# Side-chain substitutions in a minibinder against a CdiI immunity protein

The target was a CdiI immunity protein domain-containing protein.

Target sequence: MSIYSNIDKYIDYFSNTNREFCIIVSGYPEYEDELYNFIDEVYKSDLLKKDYRPYLESLEDSEELFNIIGTEEIIEYIDMADFETVKALLTYYVRWHRFDDEAWEWVAETGIFFKLLNRIKEIVG

Starting binder sequence: SNADKLAYYRRKARRYLKILEALKDEDPKVKLQFEKVKKVVEILDKVTAEDPKIQEIFEYVAAKLRAASPVRKDFIEDNPEFDPVLDSV

Co-folded model of the target and the binder:
């Protein structure tokens, strides 16, 4: 199934930001199956933006805005973002896991995945 | 378990400290994060998993590492020869 056909399921999953998205076991965060399924479907989709870093750098002073996970500023920014920006931000936060295996927990618990998915649904509709 | 979580944070904090130390003389913001994570490592080395304040310690540690995460991300992105898998002790 595509991420678009499952989007309501993932919006519901991420709507509860108090969820324990992962637990720490045997020296690493172990995420819930639904979060792993979401990530897998994103990687199989057309939502990953090639060259997302240069794209985001071209948008104003982007590093100050995007590099702090879960600020009110980034949440408000997502509400107004166009589709290319939403794809770039989704890619940016999904790939942060390469650098910090707790990153998906922080992105999910601050509502960024929830907001990005809602914005995608609004745009494609 | 608390023991698993303590081991994870000890390892993670030391990984962060290595990168922060390498960059601290180049940027006052990085130097600030270096000093904060250095204190995190010192605290983690002294506590045991049975400490009655262990959950408060974990919350403190997580917050400090989250604040430092952008520095590590930017370093790895700028240094493609760096292998984050081999960064572990």
């Amino acid at each position: 199934m595509s991420i678009y056909s499952n989007i309501d399921k993932y919006i519901d999953y991420f709507s509860n930001t108090n969820r324990e998205f992962c637990i720490i076991v045997s020296g690493y965060p172990e995420y819930e199956d639904e979060l792993y399924n979401f990530i897998d479907e994103v990687y199989k989709s057309d939502l990953l933006k090639k060259d997302y870093r240069p794209y985001l750098e071209s948008l104003e002073d982007s590093e100050e805005l995007f590099n702090i996970i879960g600020t009110e500023e980034i949440i408000e920014y997502i509400d107004m973002a166009d589709f290319e920006t939403v794809k770039a931000l989704l890619t940016y936060y999904v790939r942060w896991h390469r650098f910090d295996d707790e990153a998906w927990e922080w992105v999910a618990e601050t509502g960024i995945f929830f907001k990005l998915l809602n914005r995608i649904k609004e745009i494609v509709g | 378990s608390n023991a698993d979580k303590l081991a994870y944070y000890r390892r993670k904090a030391r990984r962060y400290l290595k990168i922060l130390e390498a960059l601290k003389d180049e940027d006052p913001k990085v130097k600030l994060q270096f000093e904060k994570v250095k204190k995190v490592v010192e605290i983690l080395d002294k506590v045991t998993a049975e400490d009655p304040k262990i959950q408060e310690i974990f919350e403190y540690v997580a917050a400090k590492l989250r604040a430092a995460s952008p520095v590590r991300k930017d370093f790895i992105e700028d240094n493609p020869e760096f292998d984050p898998v081999l960064d572990s002790v």

All structures and binding changes described here were predicted by computation rather than measured.

## Helix 3 and the target's aromatic residues

The first candidate was K73N+D78L. In binder helix 3, K73 had lain against target Y92, W96 and F99 and hydrogen-bonded to N67 and Y92, while D78 had formed a salt bridge with target R53. Once these substitutions were introduced, the binder was predicted to bind far more weakly, and the starting design remained the current lead. The pose shifted, N73 reached only F99, and L78 made no stable contact, although binder D74 took up a salt bridge with R53. Asparagine was probably too short to span the aromatic patch, but the lost charge at 78 may also have mattered.

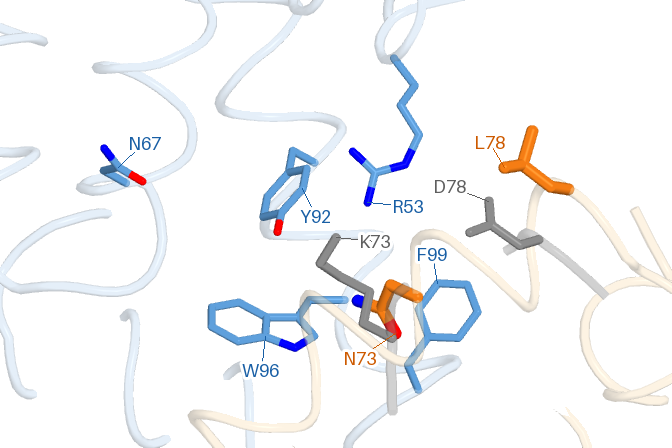
K73N+D78L near target R53, Y92, W96 and F99, with old side chains in gray, new ones in orange and target residues in blue. Only one of the repeated predictions is pictured each time, with dashes for its possible hydrogen bonds; the discussion ignores those that don't recur across predictions.

Y8F+A62S+P70L+K73Q followed. Y8, in binder helix 1, had rested on target I24, G27, Y28 and P29 and hydrogen-bonded to D101. In helix 3, A62 had grazed target W106, P70 had touched N67 and W96, and K73 had covered the aromatic patch. Against the target, this form was predicted to perform better than the start, and it became the current lead. In a shifted pose, F8 lacked the bond to D101, S62 brushed E102, L70 lay on Y92 and W96, and Q73 kept the aromatic contacts while hydrogen-bonding to Y52. Leucine plausibly covered the rings better than proline, though no substitution could be credited alone.

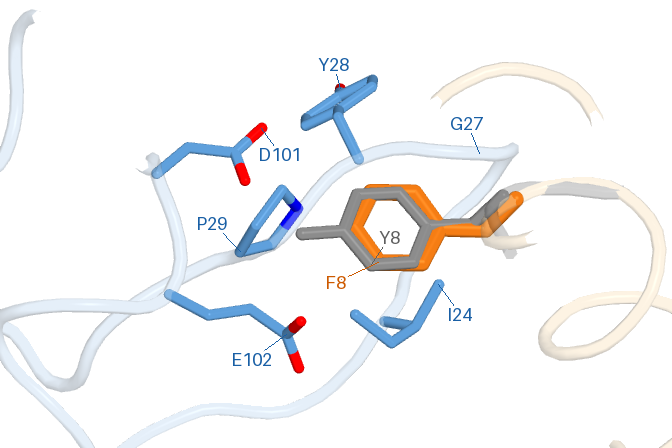
Y8F beside target I24, G27, Y28, P29, D101 and E102.

The next candidate was S62L+R72D+S88V+V89L. Binder S62 had been at the margin of target E102, R72 had hydrogen-bonded to the backbone of target F99, and the C-terminal S88 and V89 had grazed and rested on target R98, respectively. The prediction marked it as a much worse binder, with no reliable pose. An aspartate at 72 may have been repelled by the nearby acidic loop of the target.

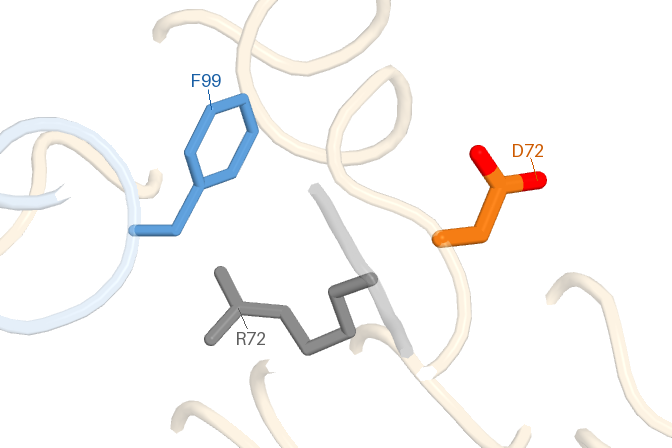
R72D, overlaid on the earlier design's pose, beside target F99.

Y16F+Q73K altered binder Y16, a helix 1 residue bonded to the backbone of target F99, and Q73, which had spanned the aromatic patch and bonded to Y52. When this pair was evaluated, the result was a far looser predicted binder than the current lead. The complex could not be placed with confidence, and the contacts did not explain why, since lysine had occupied position 73 at the start.

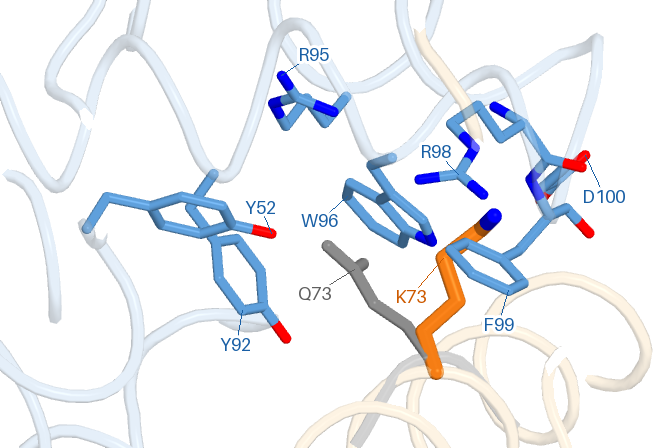
Q73K, overlaid on the earlier design's pose, near target Y52, Y92, W96 and F99.

Y16M+L70Y again removed the hydroxyl that had reached the target's F99 backbone, and replaced the binder leucine lying on target Y92 and W96. For this variant, predicted binding showed a large loss relative to the current lead. No dependable pose emerged. Tyrosine may have been too bulky for the space leucine had filled, although the methionine could also have been responsible.

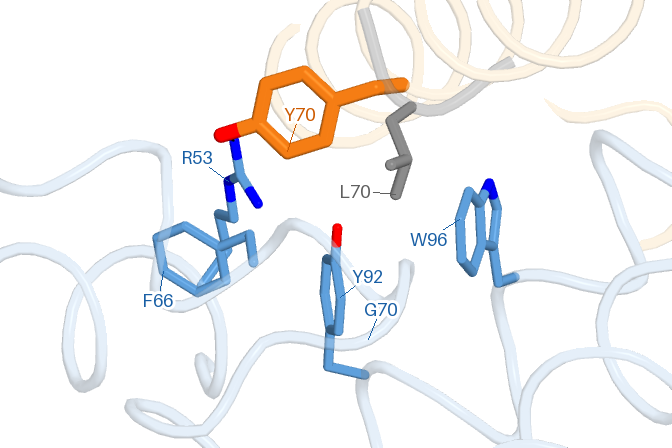
L70Y among target R53, F66, G70, Y92 and W96.

## Helix 1 and the target's strands and acidic loop

In K5H+F8H+Y16F+R66N, the binder residues replaced were K5, on target I24; F8, on I24, G27, P29 and E102; Y16, bonded to the F99 backbone; and R66, on W96 and W106. The set amounted to a severe downgrade in predicted binding, and its pose was uncertain. Smaller polar residues at 8 and 66 probably covered the target's nonpolar surfaces less well.

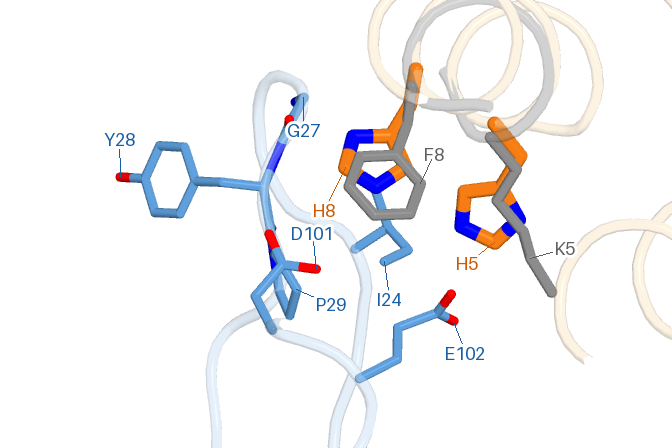
F8H and K5H, overlaid on the earlier design's pose, near target I24, G27, P29 and E102.

R11N+K12R+D74M+I76V involved both binding helices. Binder R11 had bonded to the backbone of target G27, and K12 had formed salt bridges with D100, D101 and E102. Binder D74 had engaged target R53 and Y92, and I76 had touched F99. With these substitutions in place, the binder was expected to be much weaker, and no trustworthy pose was found. Arginine preserved the charge at 12, but methionine could not replace the salt bridge at 74, which was one possible cause among several.

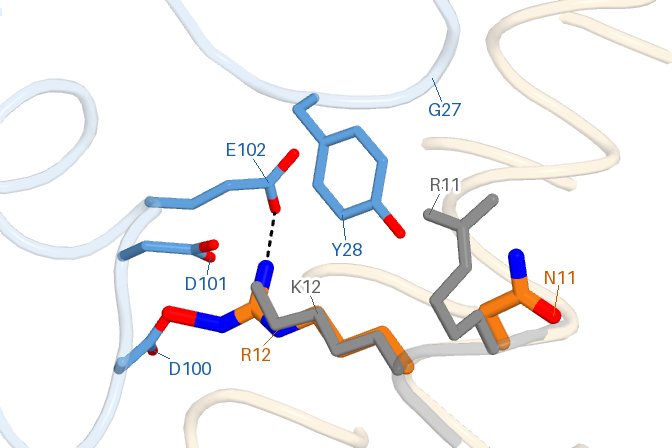
K12R and R11N near target G27, Y28, D100, D101 and E102.

D4V+F8L changed binder D4, which had no persistent target contact, and F8, whose ring had rested on target I24, G27, P29 and E102. This form performed far worse than the current lead in the prediction and had no well-defined pose. The site around target P29 may have preferred a broad, flat ring, or valine, a poor helix former, may have disturbed helix 1.

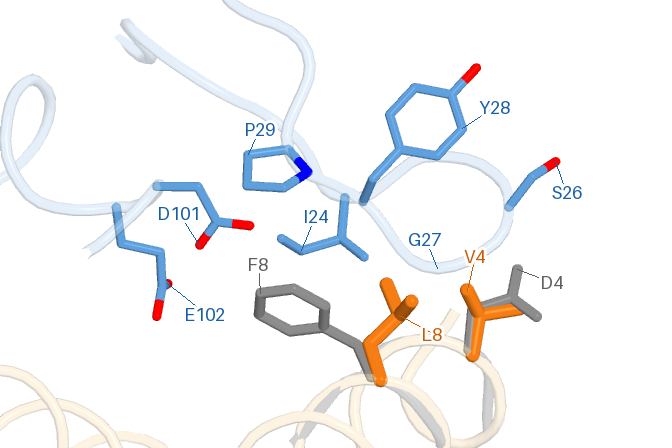
F8L and D4V, overlaid on the earlier design's pose, near target I24, G27 and P29.

F8Y+Y16F added a hydroxyl to the binder ring on target I24 and P29, and removed the one bonded to the target's F99 backbone. The pair was assessed as a probably better binder and became the current lead. Y8 regained its hydrogen bond to D101 while keeping the ring contacts, and F16 only skimmed F99. The restored bond was the likelier source of the gain, though the two effects were not separated. Evidently the hydroxyl at 16 was dispensable in this setting.

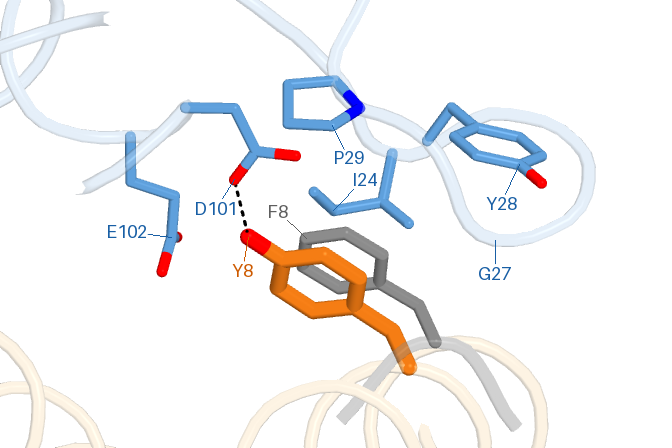
F8Y beside target I24, G27, P29, D101 and E102.

## Helix 3 and the surface around target R53, W96 and F99

Next came R11E+L65V+E77K+D83E. Binder R11 and L65 had lightly touched target G27 and D100, respectively. Binder E77 had bonded to target Y52 and lain against R53, and D83, in helix 4, had paired with R98. On evaluation, this candidate was predicted to bind far more loosely than the current lead, without a credible pose. The charge reversals offered a likely reason, placing lysine near target R53 and glutamate beside the binder residue that held the acidic loop.

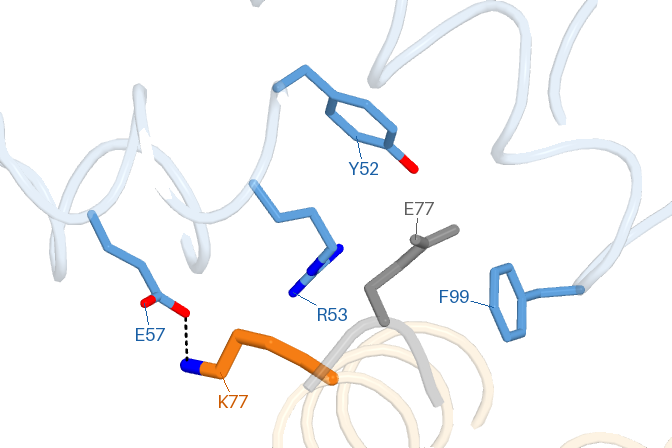
E77K near target Y52, R53, E57 and F99.

R66W+D74E replaced the binder arginine lying on target W96 and W106, and the aspartate that had formed a salt bridge with R53 and a hydrogen bond with Y92. The computed result for binding was a large loss, and the binder's placement was unresolved. A rigid indole may have fitted poorly against the target's tryptophans, or the longer glutamate may have misaligned the polar bonds.

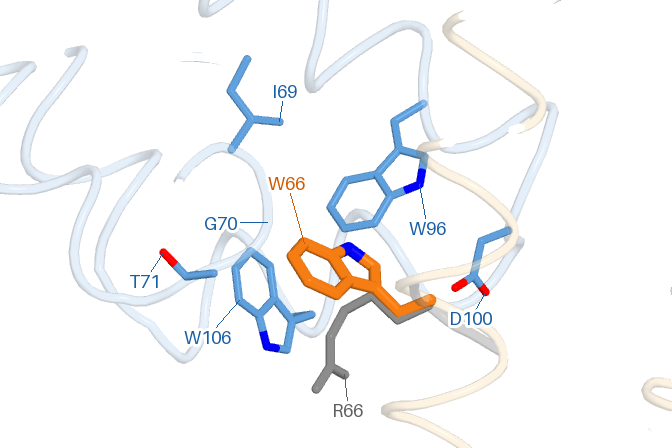
R66W, overlaid on the earlier design's pose, near target W96, D100 and W106.

K12R+S62L+S69H+Q73L concerned binder K12, paired with the target's D100, D101 and E102, and S62, grazing E102. It also replaced binder S69, bonded to target W96 and set against F99 and D100, and Q73, which had covered the aromatic patch and bonded to the Y92 backbone. These substitutions were a steep downgrade to modelled binding and gave no reliable pose. Histidine may have crowded the serine's site, and leucine at 73 had no polar tip for a hydrogen bond.

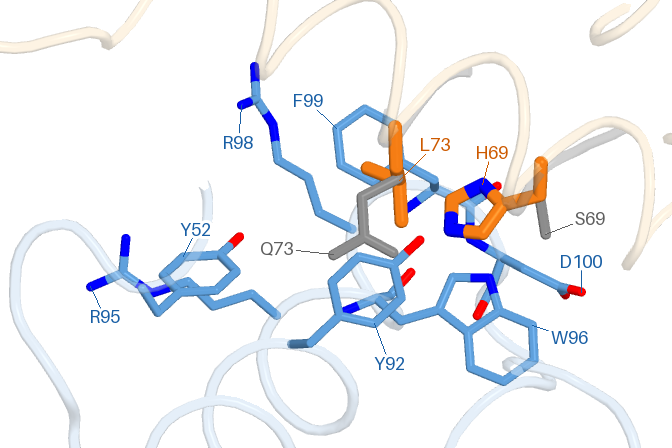
Q73L and S69H, overlaid on the earlier design's pose, near target Y92, W96, F99 and D100.

R72I+Q73K changed neighboring binder residues. R72 had touched target F99 and bonded to its backbone, while Q73 had lain across Y92, W96 and F99 and bonded to the Y92 backbone. Once the pair was introduced, the design became a far tighter predicted binder and was adopted as the current lead. I72 rested on F99, and K73 kept the aromatic contacts and bonded to Y52. Binder S69 also gained a hydrogen bond to target D100, and E77 gained a salt bridge with R53 and contact with F99. Closer nonpolar packing around F99 may have seated the helix better. Because Q73K had accompanied a large predicted loss earlier, its effect appeared to depend on the surrounding sequence.

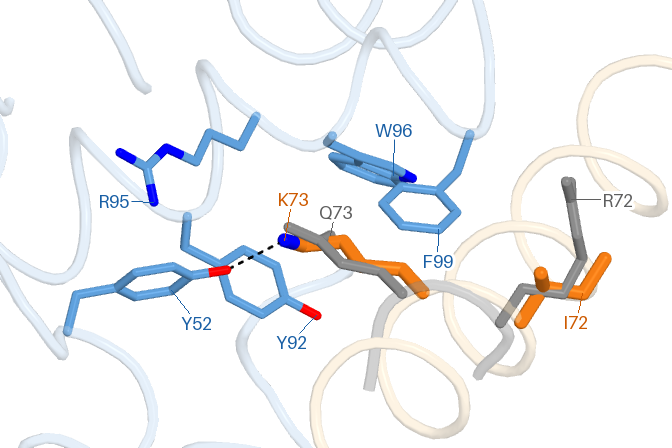
Q73K and R72I near target Y52, Y92, W96 and F99.

K12N+S69I+D74E+L86I altered the binder lysine at the target's acidic loop, the serine bonded to target W96 and D100, the aspartate bridging R53 and Y92, and a helix 4 leucine on F99. This form was computed to perform far worse than the current lead, and no convincing pose was obtained. Losing the charge at 12 and the hydroxyl at 69 would probably have loosened the hold on target D100 from both sides.

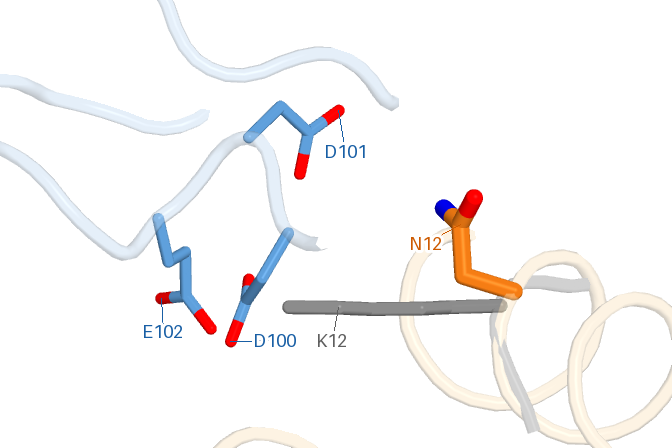
K12N, overlaid on the earlier design's pose, beside target D100, D101 and E102.

In K5V+F16Y+L70W+E77Y, binder K5 had touched target I24, F16 had grazed F99 and D100, and L70 had lain on Y92 and W96. Binder E77 had bonded to target Y52, touched F99 and formed a salt bridge with R53. The prediction classed this as a much worse binder. V5 still touched I24, and Y16 recovered its bond to the F99 backbone, but W70 exchanged Y92 for G70. Y77 kept the bond to Y52 without the salt bridge, and binder D74 and D78 no longer lay against R53. The larger rings may have eased helix 3 away from that arginine.

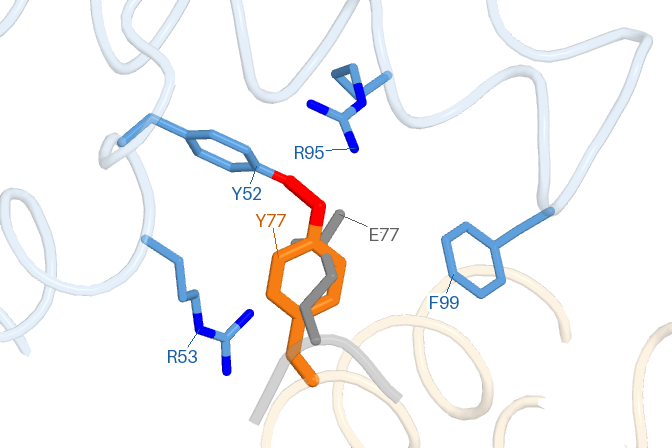
E77Y near target Y52, R53, R95 and F99.

S69K+I72A replaced the binder serine bonded to target W96 and D100 and the isoleucine resting on F99. The resulting binder was expected to hold the target far more loosely than the current lead, and its pose could not be established. Despite a charge complementary to D100, lysine was probably too large for position 69, while alanine would have covered little of F99.

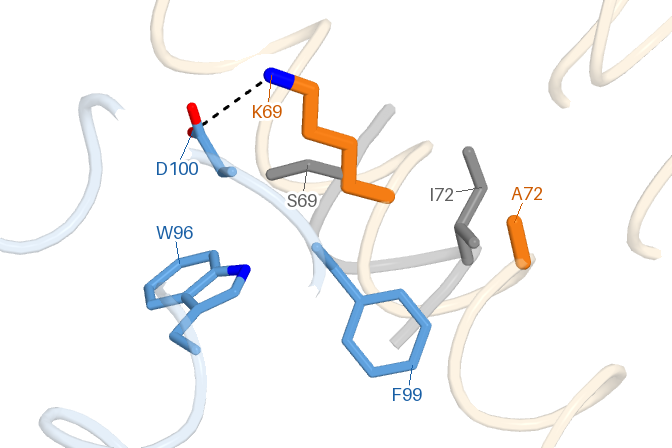
S69K and I72A, overlaid on the earlier design's pose, near target W96, F99 and D100.

## The assembled interface

The best design overall was the R72I+Q73K candidate, which had a confidently modelled interface and was predicted to bind far better than the start. Since positions 8 and 73 had reverted, its net substitutions were Y16F+A62S+P70L+R72I.

Final binder sequence: SNADKLAYYRRKARRFLKILEALKDEDPKVKLQFEKVKKVVEILDKVTAEDPKIQEIFEYVSAKLRAASLVIKDFIEDNPEFDPVLDSV

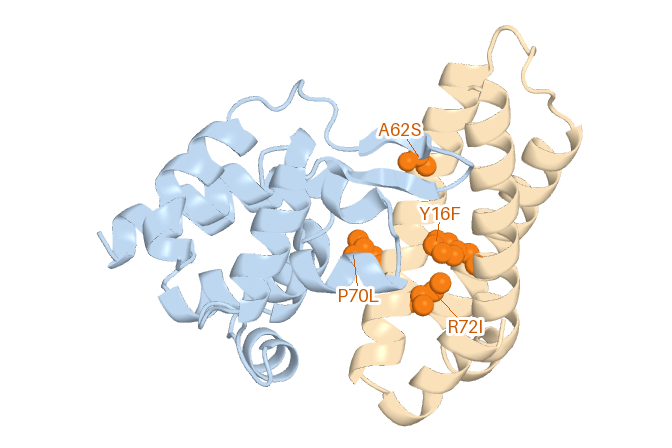
The whole final complex, with the target in pale blue, the binder in pale orange and side chains that differ from the start as orange spheres.

Every candidate combined substitutions, so the preferences at individual positions remained inferences. Over target Y92, W96 and F99, the predictions favored medium-sized aliphatic residues at binder 70, 72, 76 and 86, a long side chain with a polar tip at 73, and a small hydrogen-bonding serine at 69. They also favored keeping arginine at 66 against target W96 and W106.

Around this core, the predictions favored complementary polar groups: tyrosine at binder 8 to cover target I24 and P29 and reach D101, lysine at 12 for D100, D101 and E102, and acidic residues at 74, 77 and 78 for R53 and at 83 for R98. They weighed against larger residues at 69, aromatic rings at 70, smaller side chains at 8, very short ones at 72 or 73, and removing or reversing the charges that faced the target's acidic loop and R53.